An asparagine, set on a helix between small hydrophobic side chains, marked the site that a nanobody occupied on the target, a DUF1843 domain-containing protein (possibly one domain of it). All structures and effects were judged by computer prediction, and nothing was measured in the laboratory.

Target sequence: MKNFANAEFSPEVIDLMTIALEAAVATLPEPVHSSHVNALAESILRTAGAGERDILNLQRIALMELQLATRN

Starting nanobody: DVQLVESGGGLVQPGGSLRLSCAYSGSIIRLFVMDWYRQAPGKERELVAGIIVGRGGRADSTNYADSVKGRFTISRDSAKNTVYLQMNSLKPEDTAVYYCNALFISPNGMSNYWGQGTQVTVSS

The predicted pose of the binder on its target:
Amino acid sequence: MKNFANAEFSPEVIDLMTIALEAAVATLPEPVHSSHVNALAESILRTAGAGERDILNLQRIALMELQLATRN
Amino acid sequence: DVQLVESGGGLVQPGGSLRLSCAYSGSIIRLFVMDWYRQAPGKERELVAGIIVGRGGRADSTNYADSVKGRFTISRDSAKNTVYLQMNSLKPEDTAVYYCNALFISPNGMSNYWGQGTQVTVSS
């Protein structure tokens, strides 16, 4: 069994990631699609795993990556 | 630890109905998303339906693959820690292993977890 969430996050960082995800999802046009929420979460996890701790940066990077993935 | 267990699969005639359940348990702070996927033999796994859990009493958001719209309904019962997929008007092309996938927030992180699947067979 593989666990790709093996980067250790403090409860504080988990809170930051959760806030960033909530904020990013809140900007999506309705109706919200679950594939977009999953993509935002993956971006936030990766970016926080790389050391990012600013909620706005986590949010903006995730939204930018989603926009690029869905531009077709 | 977090666990997802699918149930409710089986053999059904075309036009029949089944209700799948995905029960989740473990150290979970929050369920963000539950998706149902399916995989037929020789095909890639495909998204069937998703539910994004509403916050603060707000209604959940749902999405469906075009091939199941109007026939399948995703819903949840938070008191039972279970998400359902009601499958009506089943067709032979719905035959597949159905998997649930959940995005959870837990004390250990934010990640997606997969269940092990339940077989649905639609055959006359």

Numbering ran sequentially along each chain, without an antibody scheme. The asparagine, target Asn38, initially formed hydrogen bonds with binder Asp35 and Asn112. Binder Phe32, Leu103 and Met110 covered neighboring helical surface, Arg30 paired with target Glu22, and Ile52 and Asn63 met the target around His33 and Ser34. Each trial made replacements in the template, the best binder so far, and was compared with it.

Trial 1 combined Asp35Arg (CDR1), Arg58Asn (CDR2) and Asn108Leu (CDR3), and was predicted to be strongly deleterious. No reliable binding arrangement emerged. Asp35 had hydrogen-bonded to target Ser34 and Asn38, whereas the other replaced residues had contributed little contact. A long, positive arginine may have fitted that polar spot poorly, although it was not tested alone.

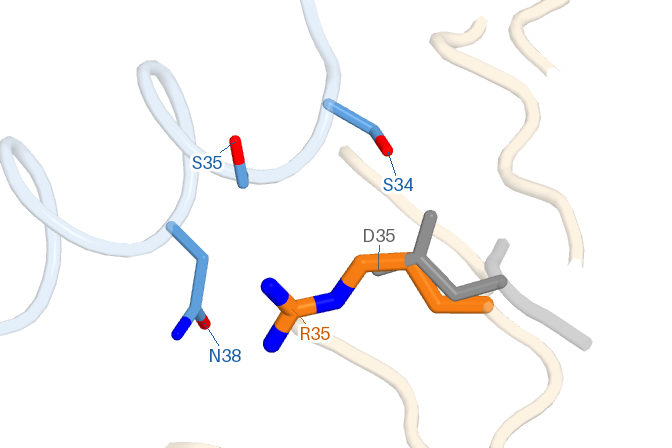
Asp35Arg is shown near target Ser34, Ser35 and Asn38, with the old side chain gray, the new one orange and target residues blue. Each close-up shows one of several predicted models, with close polar atoms joined by dashes; a bond that most other predictions lack is treated as absent in the text.

In trial 2, Gly50Asn and Arg55Tyr in CDR2, with Ser111Asp in CDR3, produced a large predicted loss. Asn50 bonded to the backbone of target Val32 and Tyr55 leaned on target Glu22, while Asp111 found no stable partner. The nanobody shifted, however, losing the salt bridge from its Arg30 to target Glu22 and the hydrogen bond from its Asp35 to target Asn38. The new contacts apparently did not compensate.

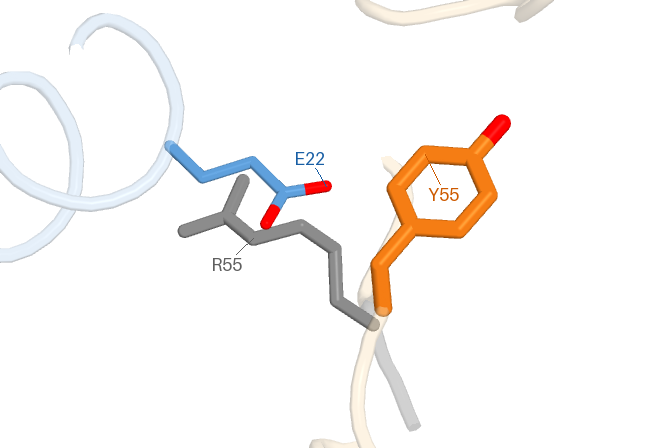
Arg55Tyr is shown beside target Glu22, with the old binder superimposed on the new pose.

Trial 3 introduced Ser111Ala and Asn112Phe in CDR3, and computed binding went up. Phe112 gave up the hydrogen bond to target Asn38 and instead lay across Asn38, Ala41, Glu42 and Leu45, while binder Met110 also reached target Leu45. Ala111 made no lasting contact. Covering this partly hydrophobic helix face was a plausible explanation, though the replacements were not separated. Both entered the template.

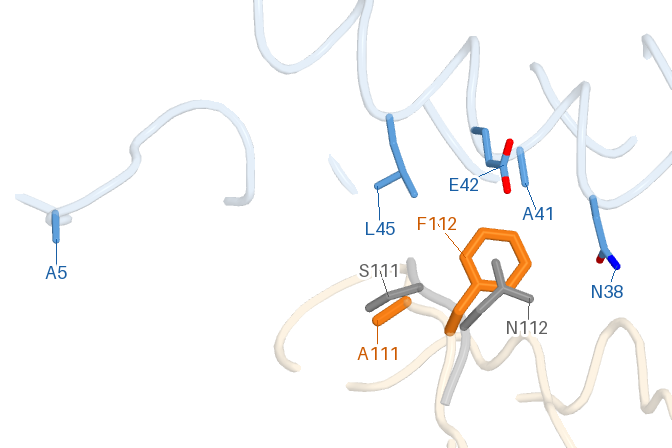
Asn112Phe and Ser111Ala are shown with target Ala5, Asn38, Ala41, Glu42 and Leu45.

Gly109Arg, alone in trial 4, was predicted to be beneficial. The CDR3 glycine had only grazed target Ile14, but the arginine rested against target Glu8 and formed a salt bridge with it. Neighboring binder Asn108 gained hydrogen bonding to the backbone of target Phe9, suggesting that the charge pair helped hold CDR3 against the target's N-terminal loop. Arg109 was carried forward.

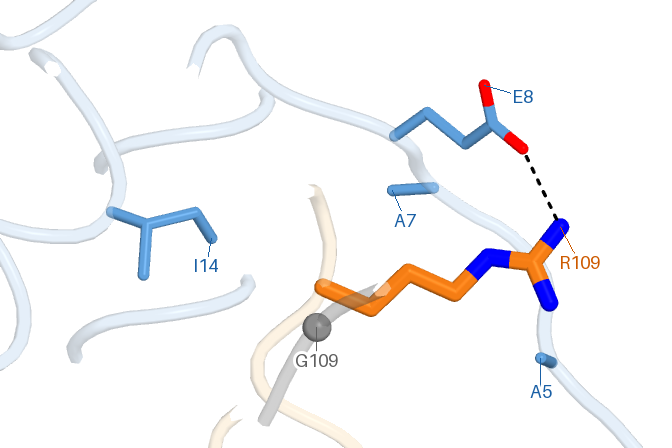
Gly109Arg is shown with target Ala5, Ala7, Glu8 and Ile14.

Trial 5 paired Ile52Leu (CDR2) with Tyr113Val (CDR3) and was computed to be neutral. Leu52 kept isoleucine's contacts with target Val32 and Val37 but left His33 and Ser34, and Val113 lost the tyrosine's contact with target Asn3. The hydrophobic contacts of position 52 may have been the ones that mattered. The template was unchanged.

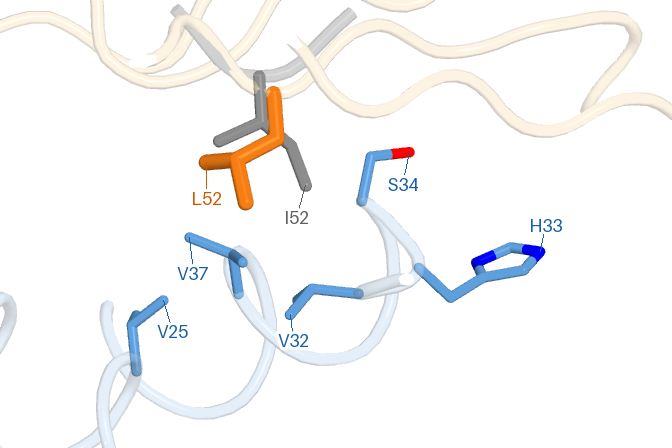
Ile52Leu is shown with target Val25, Val32, His33, Ser34 and Val37.

With Pro107Leu in trial 6, computed binding stayed about level. The CDR3 proline had skimmed target Phe9, Ser10, Pro11 and Ile14, and leucine settled against Pro11. This contact, probably too peripheral to add much, was not retained.

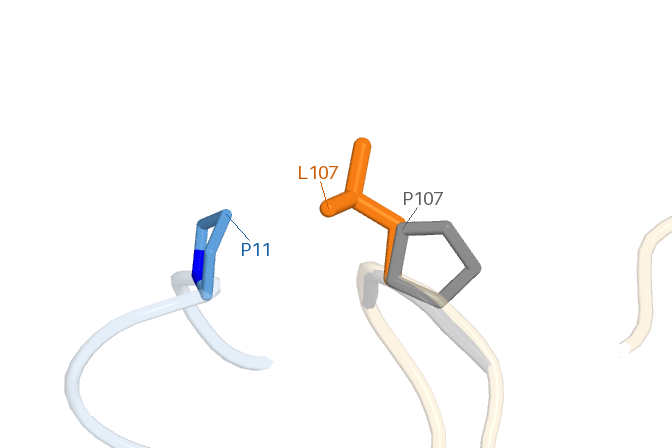
Pro107Leu is shown beside target Pro11.

Trial 7, comprising Gly50Asn, Ser106Trp and Arg109Leu, scored far below the template. Leu109 could not maintain the salt bridge to target Glu8, and Trp106, despite its bulk, touched target Ile14 as lightly as serine had. Asn50 bonded to target Ser34, while binder Asn63 lost its hold on target His33. Both the missing charge and crowding at position 50 were plausible causes.

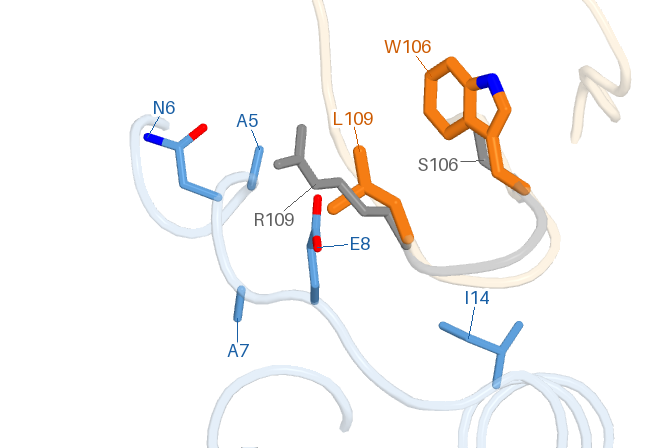
Arg109Leu and Ser106Trp are shown with target Ala5, Asn6, Ala7, Glu8 and Ile14.

Ile52Val, together with the CDR3 replacements Phe104Ile and Ser106Thr, gave a predicted gain in trial 8. The shorter Val52 still met target Val32, Ser34 and Val37, though no longer His33. Ile104 remained off the target, and Thr106 only brushed target Ile14. Elsewhere, binder Arg58 acquired a salt bridge to target Glu30, so a subtle reseating of CDR2 may have contributed. No single replacement could be credited, and all three were kept.

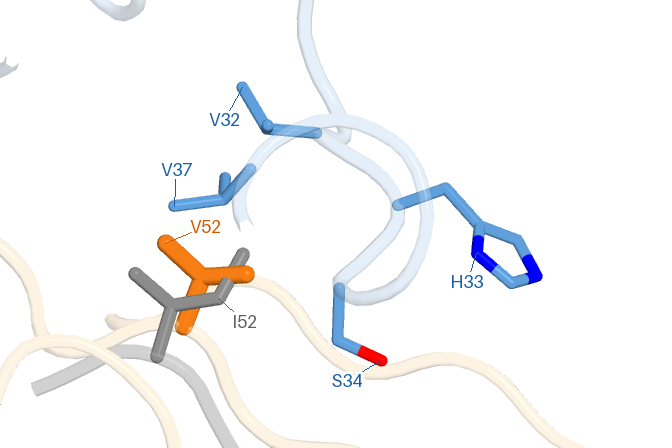
Ile52Val is shown with target Val32, His33, Ser34 and Val37.

Trial 9 placed Ile51Pro and Arg58Gly in CDR2, and computed binding fell sharply. Glycine removed the salt bridge to target Glu30. Pro51, like the isoleucine, made only glancing contact, but binder Ser61 came away from target Val32 and binder Asn63 stopped bonding to target Ser34. Proline may have distorted the backbone supporting these framework residues, compounding the loss of charge.

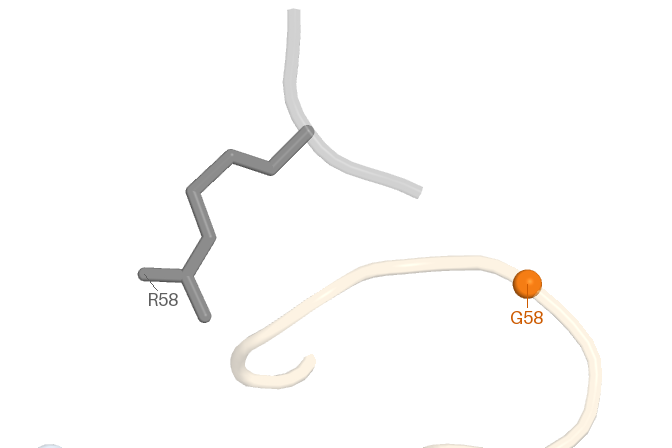
Arg58Gly is shown with the old binder superimposed on the new pose and no target residue near enough to draw.

Ala111Gly, in trial 10, was predicted to be neutral. Alanine had made at most a faint contact with target Ala5, and glycine made no stable one, suggesting that the methyl group mattered little. The template kept Ala111.

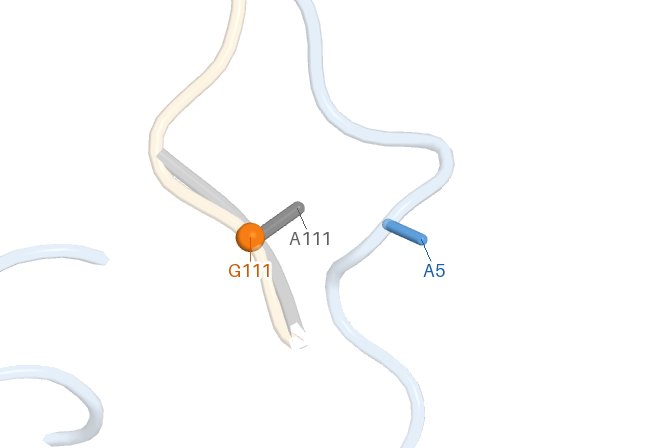
Ala111Gly is shown near target Ala5.

Trial 11 brought together Ile29Leu (CDR1), Val53Pro (CDR2) and Ile105Val (CDR3), and scored about even with the template. Positions 29 and 53 had no persistent target contact before or after, and position 105 stayed at the fringe of target Ile14 and Thr18. Their marginal involvement probably explained the tolerance, and none was adopted.

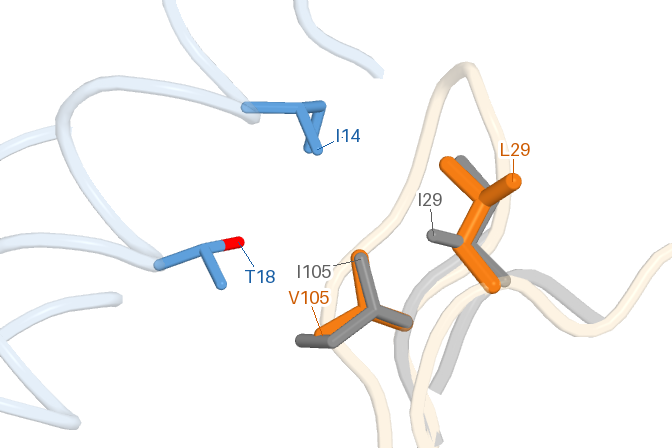
Ile105Val and Ile29Leu are shown with target Ile14 and Thr18.

In trial 12, Asp35Glu with Phe112Ala left computed binding essentially unchanged. Glu35 preserved the hydrogen bonds to target Ser34 and Asn38 and pressed more closely on Ser34. Ala112 lost the ring's contacts with target Asn38 and Glu42. Either glutamate offset that loss or the ring mattered less than trial 3 had suggested. The template stood.

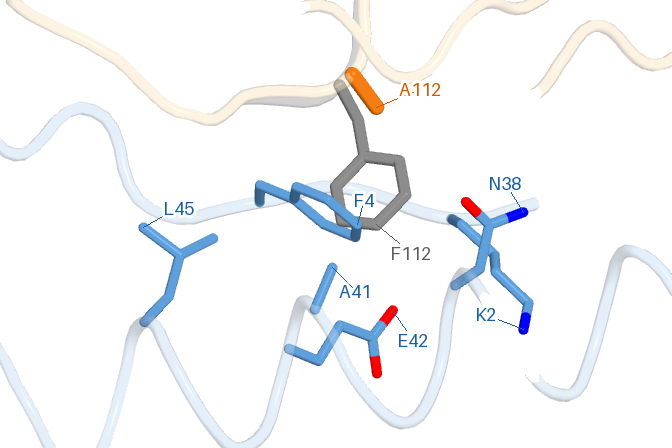
Phe112Ala is shown with target Lys2, Phe4, Asn38, Ala41, Glu42 and Leu45.

Leu103Trp in CDR3, the sole replacement of trial 13, was computed to be unfavorable. Leucine had rested on target Ala41, and tryptophan extended to Glu42 and Leu45 as well, but binder Phe112 lost its contact with target Glu42. The large rings may have competed for the same stretch of helix.

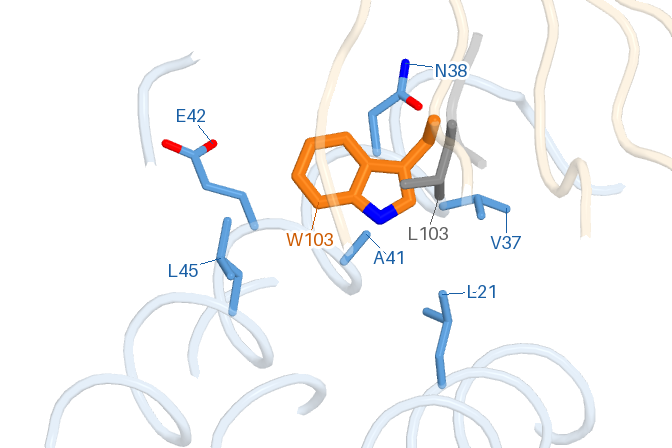
Leu103Trp is shown with target Leu21, Val37, Asn38, Ala41, Glu42 and Leu45.

Trial 14 tested Val52Tyr, with no appreciable predicted effect. Tyrosine kept target Val32 and Val37 and exchanged Ser34 for Val25, while binder Arg58 gained hydrogen bonds to the backbone of target Val25 and Leu28. This patch seemed to accept side chains of quite different sizes, without rewarding extra bulk. Val52 remained.

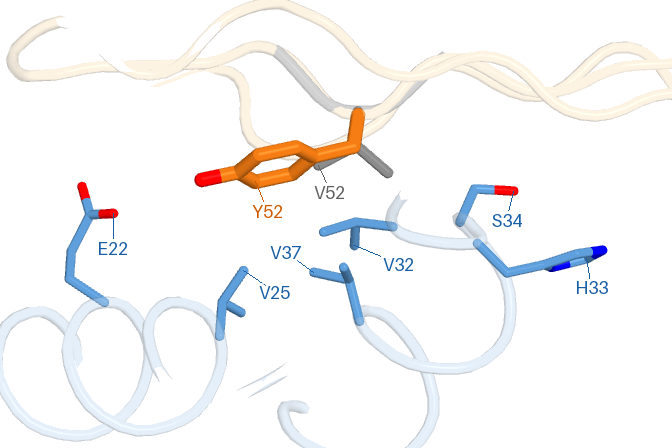
Val52Tyr is shown with target Glu22, Val25, Val32, His33, Ser34 and Val37.

Phe32His and Asp35Gly in CDR1, joined by Phe112Gly in trial 15, resulted in a predicted loss. The more polar His32 kept target Leu21 but traded Thr18 for Glu22. The glycines abolished the hydrogen bonds from position 35 and the packing from position 112, both of which had involved target Asn38. Since removing the Phe112 ring had been tolerated in trial 12, the CDR1 replacements were the likelier causes, although this remained unresolved.

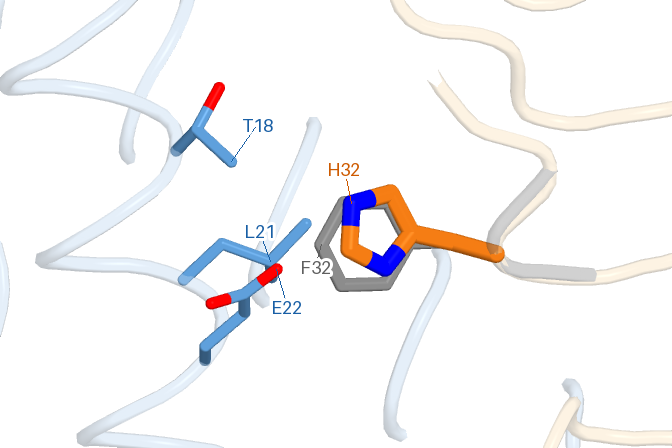
Phe32His is shown with target Thr18, Leu21 and Glu22.

Trial 16 combined Val33Ser (CDR1) and Pro107Glu (CDR3), and was predicted to be neutral. Ser33 exchanged valine's packing against target Ser34 and Val37 for a hydrogen bond to target Asn38, possibly an even trade. Glu107 lay against target Pro11, as leucine had. Neither was carried forward.

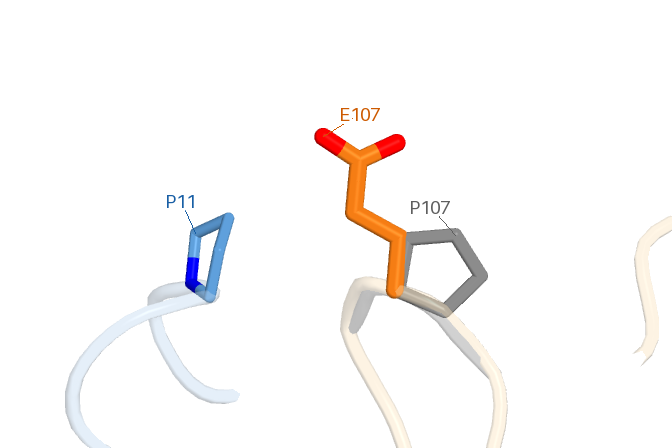
Pro107Glu is shown beside target Pro11.

The best design overall was the template from trial 8, carrying Ile52Val, Phe104Ile, Ser106Thr, Gly109Arg, Ser111Ala and Asn112Phe. It scored far above the starting nanobody, with a confidently predicted interface.

Final nanobody: DVQLVESGGGLVQPGGSLRLSCAYSGSIIRLFVMDWYRQAPGKERELVAGIVVGRGGRADSTNYADSVKGRFTISRDSAKNTVYLQMNSLKPEDTAVYYCNALIITPNRMAFYWGQGTQVTVSS

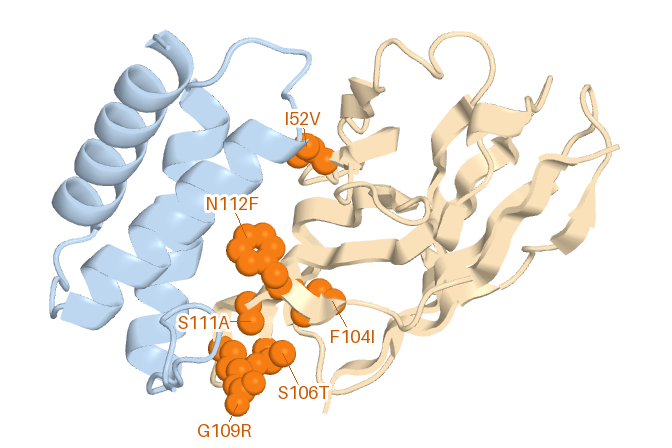
The whole final complex is shown with the target pale blue, the binder pale orange and side chains differing from the start as orange spheres.

The predictions favored a binder with a hydrophobic center and positive charges around it. Binder Phe32, Leu103 and Met110 covered target Met17, Thr18, Leu21, Ala41 and Leu45, with Phe112 a compatible but possibly dispensable neighbor. Binder arginines 30, 58 and 109 paired with target Glu22, Glu30 and Glu8, respectively, and only the benefit of Arg109 was isolated. Near target Ser34 and Asn38, the predictions favored a hydrogen-bonding carboxylate at binder position 35 and a small side chain at 33. Position 52 accepted aliphatic or aromatic side chains against target Val32 and Val37, while framework Ser61 and Asn63, never varied, held the target's Pro31 to Ser34 segment.

The predictions argued against tryptophan at binder position 103. Less certainly, because these came in combinations, they also disfavored asparagine at 50, proline at 51, arginine or glycine at 35, histidine at 32, and loss of the arginine at 58 or 109.